The target was an HdeA/HdeB family protein from Gemmobacter, with this sequence: MRQILRATATLAAILLSVGPAAAAPSGAEICKKMIREGRANGMDQRKCLCAHRLAEATLDDDITALLFDSWYRGVNNMSAIERLPNQSRVKKQIATMALTLETRCK

The starting binder was a nanobody, numbered sequentially along its chain: QWQLVESGGGLVQAGGSLRLSCTASGFNFSGDNNGWYRQTAGNEREWVAFISSDSSSLYADSVKGRFTISRDNAKNTVYLQMNSLKPEDTAVYYCATVDLLFFHFRSWGQGTPVTVSS

Structure prediction before any mutation:
């Protein structure tokens, strides 16, 4: 019968990141991590949260996914952003956020 | 200390041309995103032109076909060539470098005023 092959070798991969996957970090967690790690360029929590809300209001989700990953992990996703579809859209939204950030998030 | 200095503004008649310059000192902005913005009295600044890190450019609809942004990395300078100027182009012009990934928005110098007379 077909029960001859029994692979009983079970490899338990011990992963350092055992915590719950799934949810993207909140703006509060992103900002706290950036400030703690010295990547907020002198912004406090209030100003960083303002920037995070402005990004959500100004940028499409494909852009914010890469931007917030950069903020949280400290990695440079610029080349990935520059490969997103419809670069006219991407550049207009980035220019709009940059202008609005300076005036709205003082 | 780093700074941005805008220059090249002045008084010009409608239909004329000007070339604005934005020179960085204290840092090198090659490979950055750069923008030109303008502000009229009593209004918020508005975006005019953008040159990305890969040197592609984009323009506001009101200036498309008349204005050209360019960059000379050897001179650490961004230019705005303004042709076919209209009285509506009268404003103070500002440049900026923009890097939202790490909040490297190296903002505005004093600006360079442009007046277009009819």
């Amino acid at each position: 019968m077909r029960q001859i092959l029994r692979a009983t070798a079970t490899l338990a991969a011990i992963l350092l990141s055992v915590g719950p996957a799934a949810a993207a970090p909140s703006g509060a967690e992103i900002c706290k991590k950036m400030i703690r790690e010295g990547r907020a360029n002198g912004m406090d929590q209030r100003k960083c949260l303002c920037a995070h809300r402005l990004a959500e209001a100004t940028l499409d989700d494909d852009i914010t996914a890469l931007l917030f990953d950069s903020w949280y992990r400290g990695v440079n996703n610029m080349s990935a952003i520059e490969r997103l579809p419809n670069q006219s859209r991407v550049k207009k939204q980035i220019a709009t956020m940059a202008l609005t950030l300076e005036t709205r998030c003082k | 200390q780093w700074q941005l200095v805008e220059s090249g503004g002045g008084l010009v008649q409608a239909g004329g041309s000007l070339r604005l310059s934005c020179t960085a000192s204290g840092f090198n902005f090659s490979g950055d995103n750069n923008g030109w913005y303008r502000q009229t009295a009593g209004n918020e600044r508005e975006w005019v032109a953008f040159i990305s890190s890969d040197s592609s450019s984009l323009y506001a609809d009101s200036v498309k076909g008349r204005f050209t942004i360019s960059r000379d990395n050897a001179k650490n300078t961004v230019y705005l060539q303004m042709n076919s100027l209209k009285p509506e182009d009268t404003a103070v012009y500002y440049c900026a470098t923009v890097d939202l990934l790490f909040f490297h928005f190296r903002s505005w110098g004093q600006g360079t005023p442009v007046t277009v007379s009819s």

Every structure and outcome here came from prediction rather than measurement.

The first candidate had glutamate in place of Phe50 and asparagine in place of Phe102. Phe50, in CDR2, had rested on target Lys91, Ile94 and Ala95, and Phe102, in CDR3, on target Asn76. The predicted effect was neutral, so the starting design remained the baseline. Glu50 kept only Lys91, and Asn102 grazed target Asn41. The contacts did not explain why these losses were tolerated.

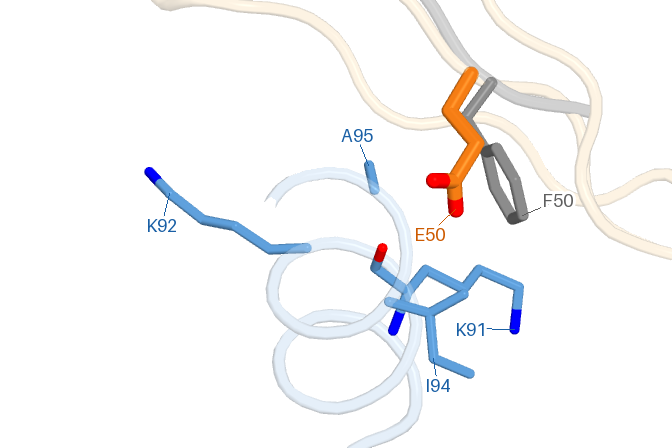
Glutamate in place of Phe50 near Lys91, Ile94 and Ala95, with the old side chain gray, the new one orange and target residues blue. Each close-up shows one of several predicted models, with close polar atoms joined by dashes; a bond that most other predictions lack is treated as absent in the text.

Next came aspartate in place of Asn33, arginine in place of Asp54, and tryptophan in place of both Leu101 and Phe103. The first two had brushed target Met78 and Glu82, respectively. Leu101 had touched target Leu67, Asn76 and Met78, while Phe103 sat in a target pocket of Met34, Met43, Ala51 and Trp71. The swaps were predicted to diminish binding and were dropped. No reliable pose emerged, perhaps because two tryptophans crowded CDR3.

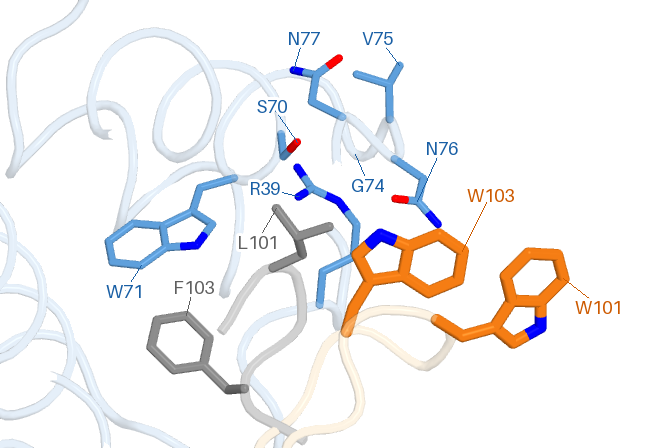
Tryptophan in place of Leu101 and Phe103, laid onto the baseline's pose near target Arg39, Trp71 and Asn76.

Another candidate put phenylalanine in place of Ser52, glycine in place of Ser53 and Asp54, and proline in place of Leu101. Ser52 had touched target Lys91, and Ser53 had hydrogen-bonded to target Glu82. Predicted binding was about the same, and the baseline stood. Phe52 reached target Met78, Glu82, Lys91 and Ile94, but the hydrogen bond vanished and Pro101 kept only Met78, so gains may have offset losses.

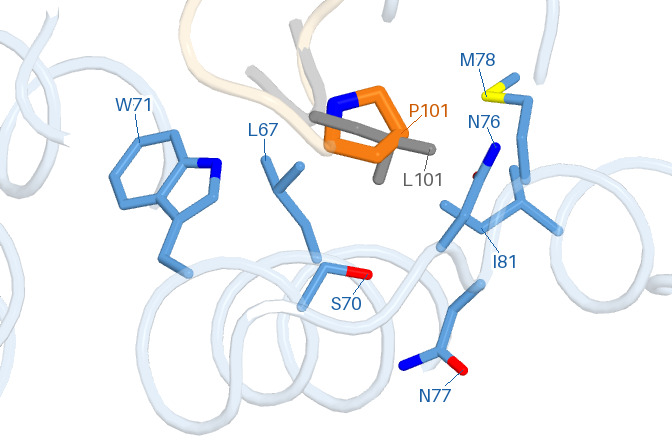
Proline in place of Leu101, near target Leu67, Asn76 and Met78.

Then phenylalanine went in place of both Asn33, in CDR1, and Leu101, each a neighbor of target Met78. The predicted effect was positive, and this became the baseline. Phe33 lay against target Met78 and Ile94, while Phe101 covered target Ser70 and the loop from Gly74 to Asn76. The rings probably buried more surface, though neither was tested alone.

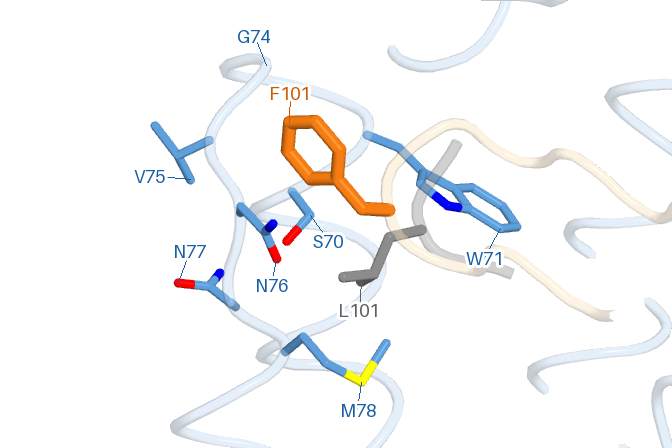
Phenylalanine in place of Leu101, beside target Ser70, Gly74, Val75 and Asn76.

On that background came tyrosine in place of Phe50 and Phe102, valine in place of Leu58, and isoleucine in place of Leu100. Leu58 had touched target Ser88, Lys91 and Lys92, on the same helix that Phe50 met, and Leu100 had touched target Leu67 and Ile94. This candidate was predicted to diminish binding and was set aside. Tyr50 kept only target Ala95 and Val58 lost Lys92, while the other two held their partners. Thinner packing on that helix was a plausible cause.

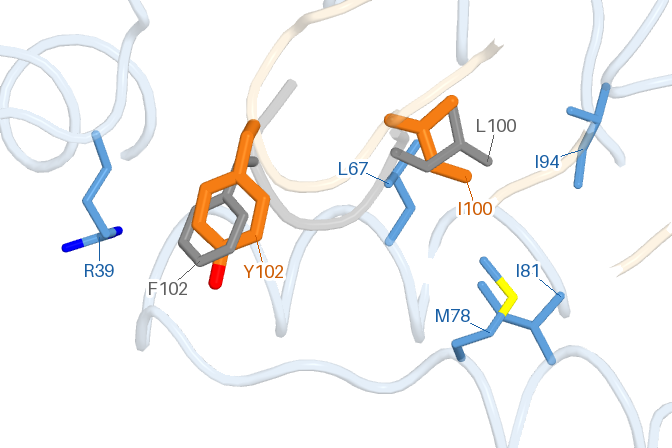
Isoleucine in place of Leu100 and tyrosine in place of Phe102, with target Arg39, Leu67 and Ile94.

Histidine in place of Phe50 was then paired with glycine in place of Ser52. Both old residues had leaned on target Lys91. The predicted effect was negative, and neither swap was kept. His50 touched only target Ala95, and Gly52 had no lasting partner. A smaller, more polar ring probably covered the helix less well.

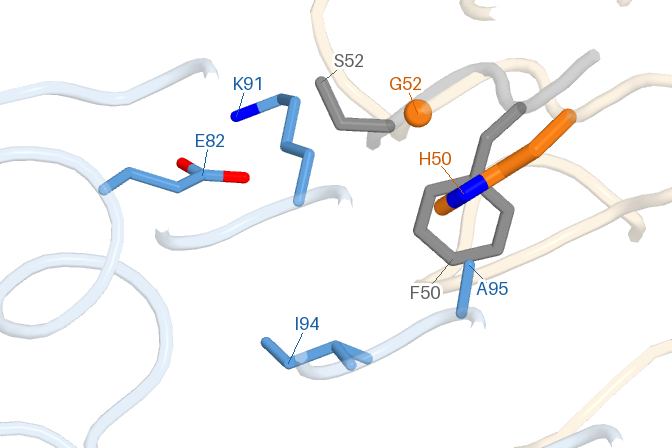
Histidine in place of Phe50 and glycine in place of Ser52, near target Lys91, Ile94 and Ala95.

The next candidate carried histidine in place of Phe33, glycine in place of Asp54 and Ser56, and leucine in place of Phe103. Phe33 had covered target Met78 and Ile94, Asp54 had sat near the like charge of target Glu82, Ser56 had hydrogen-bonded to target Lys91, and Phe103 had filled the pocket. Together the swaps were predicted to diminish binding, so the baseline stayed. The binder could not be placed with confidence, leaving the cause unclear.

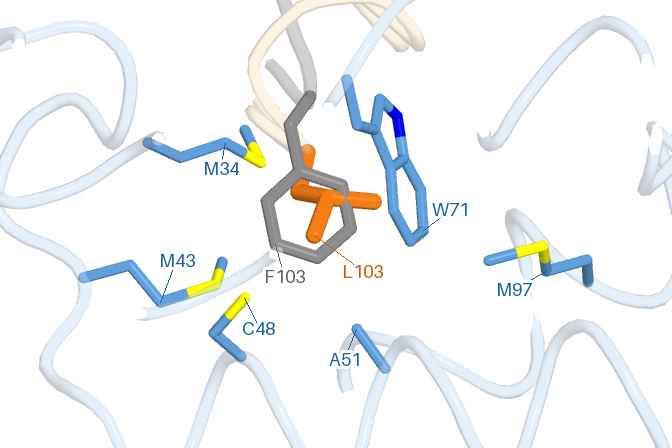
Leucine in place of Phe103, with target Met34, Met43 and Trp71.

Arginine in place of Ser53 and Asp54 followed, with tyrosine in place of His104 and Ser107. Ser53 and His104 had hydrogen-bonded to target Glu82 and Asn41, respectively, and Ser107 had touched target Glu102. The predicted effect was negative, and the set was discarded. Arg54 formed a salt bridge with Glu82 but also approached target Arg83, and both earlier hydrogen bonds disappeared. Repulsion and those losses may have outweighed the bridge and new bonds to target Ser79 and Ala98.

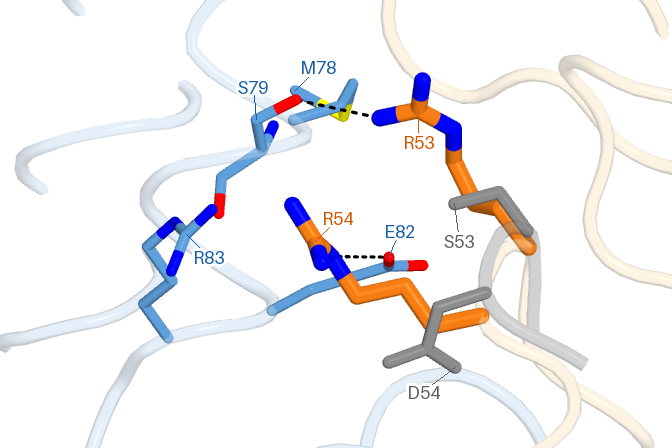
Arginine in place of Ser53 and Asp54, near target Ser79, Glu82 and Arg83.

Then came glycine in place of Ser56, glutamate in place of Leu58, arginine in place of Phe102 and aspartate in place of His104. The first two had contacted target Lys91, Phe102 had skimmed target Arg39 and Asn41, and His104 had bonded to Asn41. This combination was predicted to boost binding and became the baseline. Glu58 gained a hydrogen bond to target Ser88, Asp104 preserved the one to Asn41, and Gly56 lost the one to Lys91. An acid may have suited that lysine-bearing helix, but no swap was isolated.

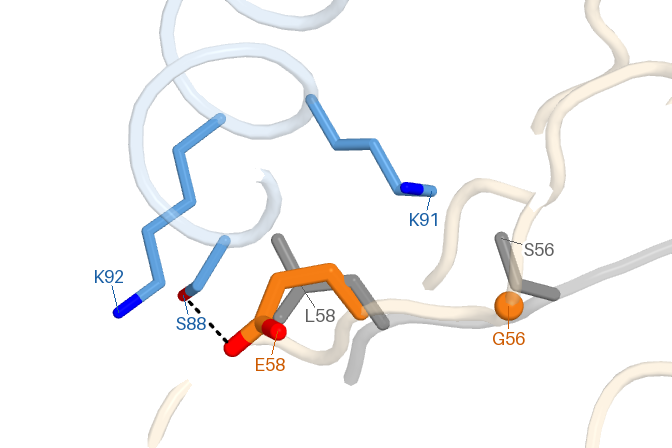
Glutamate in place of Leu58 and glycine in place of Ser56, beside target Ser88, Lys91 and Lys92.

Glutamate in place of Phe50 returned, now with valine in place of Leu100. Both old side chains had touched target Ile94, and Leu100 also target Met78. With a negative predicted effect, the pair was dropped. Glu50 held only target Lys91, and Val100 met target Leu67 while keeping a backbone hydrogen bond to target Trp71. Uncovering Ile94 may have mattered, although Glu50 had been tolerated in different company.

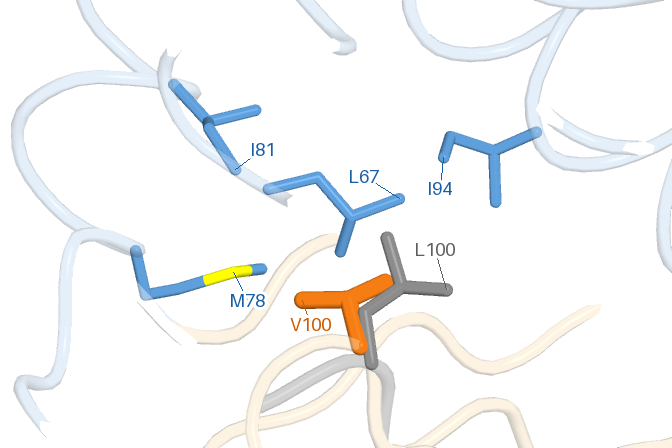
Valine in place of Leu100, near target Leu67, Met78 and Ile94.

Another candidate put leucine in place of Phe101 and aspartate in place of Ser107. Phe101 had spanned target Gly74, Val75, Asn76 and Met78, and Ser107 had lightly touched target Glu102. The swaps were predicted to diminish binding and were not retained. Binder Leu101 reached only Asn76 and Met78, and Asp107 sat near Glu102. Reduced loop coverage and repulsion between acids could both have contributed.

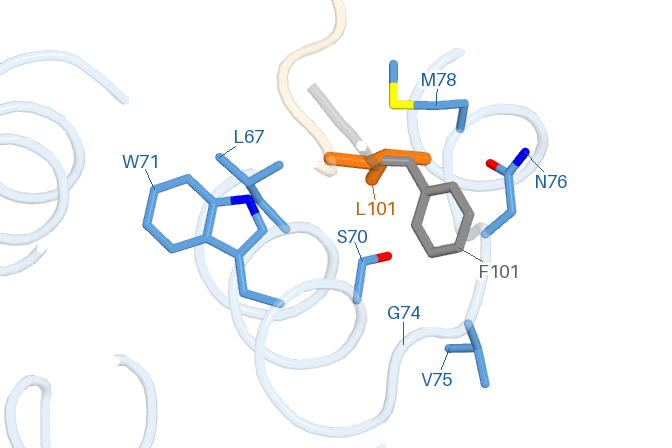
Leucine in place of Phe101, beside target Gly74, Val75, Asn76 and Met78.

Arginine in place of Phe50 came with isoleucine in place of Val98. Phe50 had still covered target Lys91, Ile94 and Ala95, while Val98 grazed target Ala98. The predicted effect was strongly negative, and the baseline held. There was no dependable pose, but a positive charge on a nonpolar patch flanked by lysines was a likely liability.

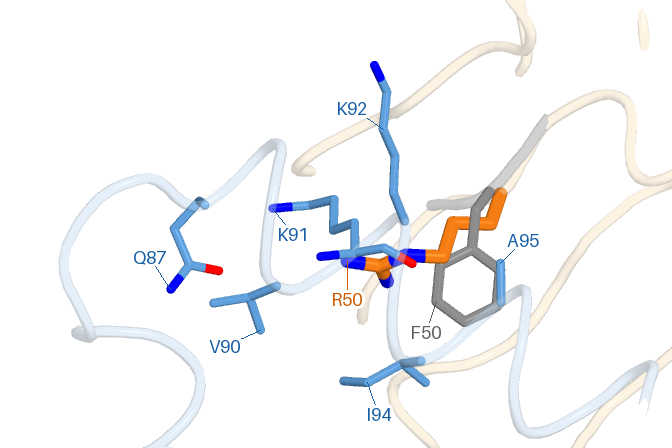
Arginine in place of Phe50, laid onto the baseline's pose near target Lys91, Lys92 and Ile94.

Next were methionine in place of Ser57 and tyrosine in place of Phe103. Ser57 had scarcely met target Lys91, whereas Phe103 had nestled among target Met34, Ala40, Met43, Cys48, Ala51 and Trp71. Predicted to diminish binding, this candidate was left behind. Met57 remained peripheral, while Tyr103 gained target Leu101 but lost Met34, Ala40, Cys48 and Trp71. The oily pocket probably accommodated the added hydroxyl poorly.

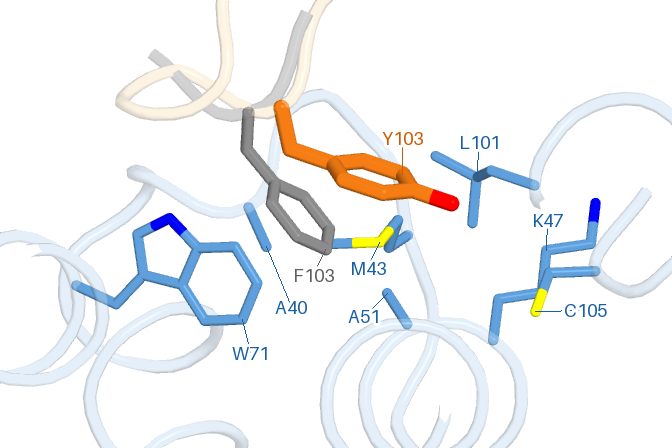
Tyrosine in place of Phe103, with target Met43, Ala51, Trp71 and Leu101.

A further candidate had asparagine in place of Phe50, alanine in place of Ser53, glycine in place of Leu100 and tryptophan in place of Phe101. Phe50 and Leu100 had shared target Ile94, Ser53 had bonded to target Glu82, and Phe101 had covered the loop around target Val75. The swaps were predicted to diminish binding sharply and were rejected. No trustworthy pose remained, possibly because two hydrophobic supports went at once.

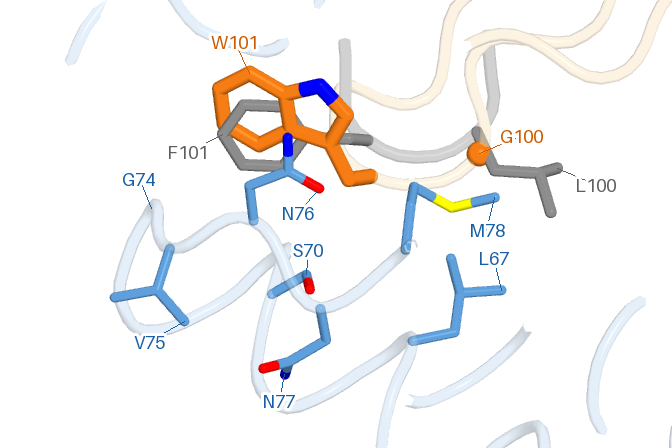
Tryptophan in place of Phe101 and glycine in place of Leu100, with target Leu67, Val75 and Met78.

Leucine then went in place of both Asp54 and Phe103. Asp54 had made a backbone hydrogen bond to target Glu82 despite their like charges, and Phe103 had occupied the pocket. The predicted effect was positive, making this the baseline. Leu54 rested on target Ser79 and Glu82, and binder Ser52 and Ser55 took over hydrogen bonding to Glu82 from Ser53. Leu103 retained target Met34, Ala40, Met43 and Trp71, plus a backbone bond to target Asn41. Relief of repulsion may have helped. Leu103 had also appeared in a discarded candidate, so it seemed tolerated here without being clearly beneficial.

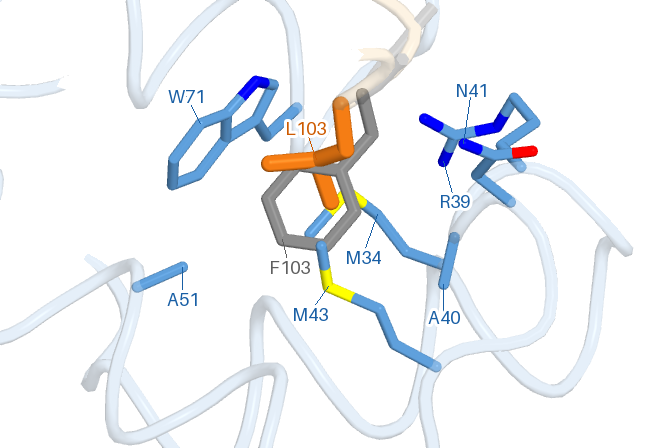
Leucine in place of Phe103, among target Met34, Ala40, Asn41, Met43 and Trp71.

Glycine in place of Ser55 was combined with proline in place of Leu103. Ser55 had hydrogen-bonded to target Glu82, Gln87 and Lys91, and Leu103 had sat in the pocket. The predicted effect was negative, so the baseline remained. Gly55 made no stable contact, and Pro103 touched only target Trp71. Glycine lacks serine's hydroxyl and proline lacks a backbone NH, which probably accounted for the lost bonds.

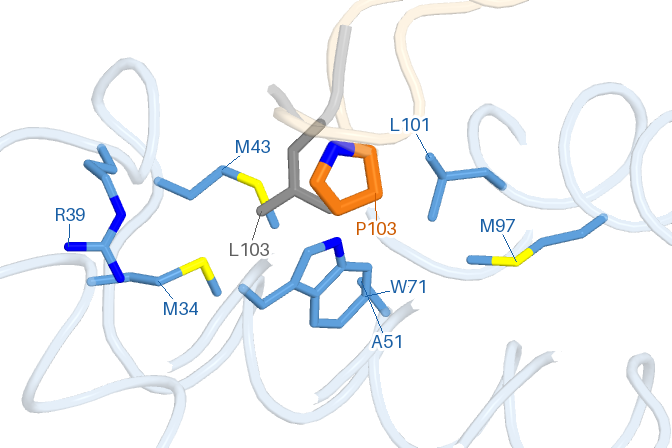
Proline in place of Leu103, near target Met34, Met43 and Trp71.

The best design overall carried Phe33, Leu54, Gly56, Glu58, Phe101, Arg102, Leu103 and Asp104, together predicted to boost binding greatly over the start. Its sequence was: QWQLVESGGGLVQAGGSLRLSCTASGFNFSGDFNGWYRQTAGNEREWVAFISSLSGSEYADSVKGRFTISRDNAKNTVYLQMNSLKPEDTAVYYCATVDLFRLDFRSWGQGTPVTVSS

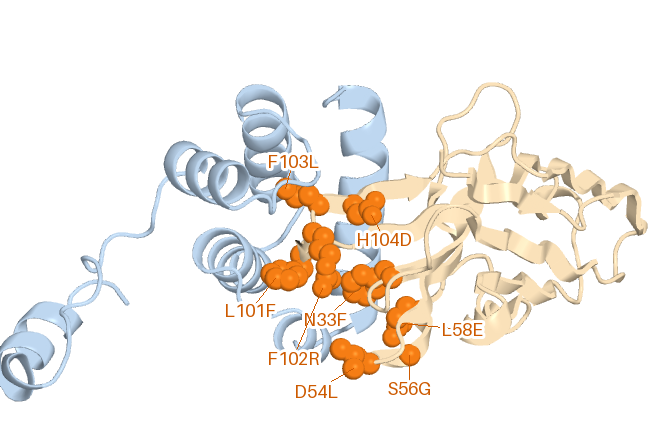
The whole final complex, with the target pale blue, the binder pale orange and side chains that differ from the start as orange spheres.

The predictions favored hydrophobic cover around target Met78 and Ile94, supplied by binder Phe33, Phe50 and Leu100. They also favored phenylalanine at binder position 101 against the target loop, and phenylalanine or leucine at 103 in the pocket, with its backbone free to bond to target Asn41. Near target Glu82, they favored serines for hydrogen bonding and an uncharged residue at binder position 54.

The swaps to avoid, judged only in combinations, were polar or charged residues at binder position 50, shorter side chains at 100, glycine at 55, arginines at 53 and 54, an acid at 107, and tyrosine, tryptophan or proline at 103.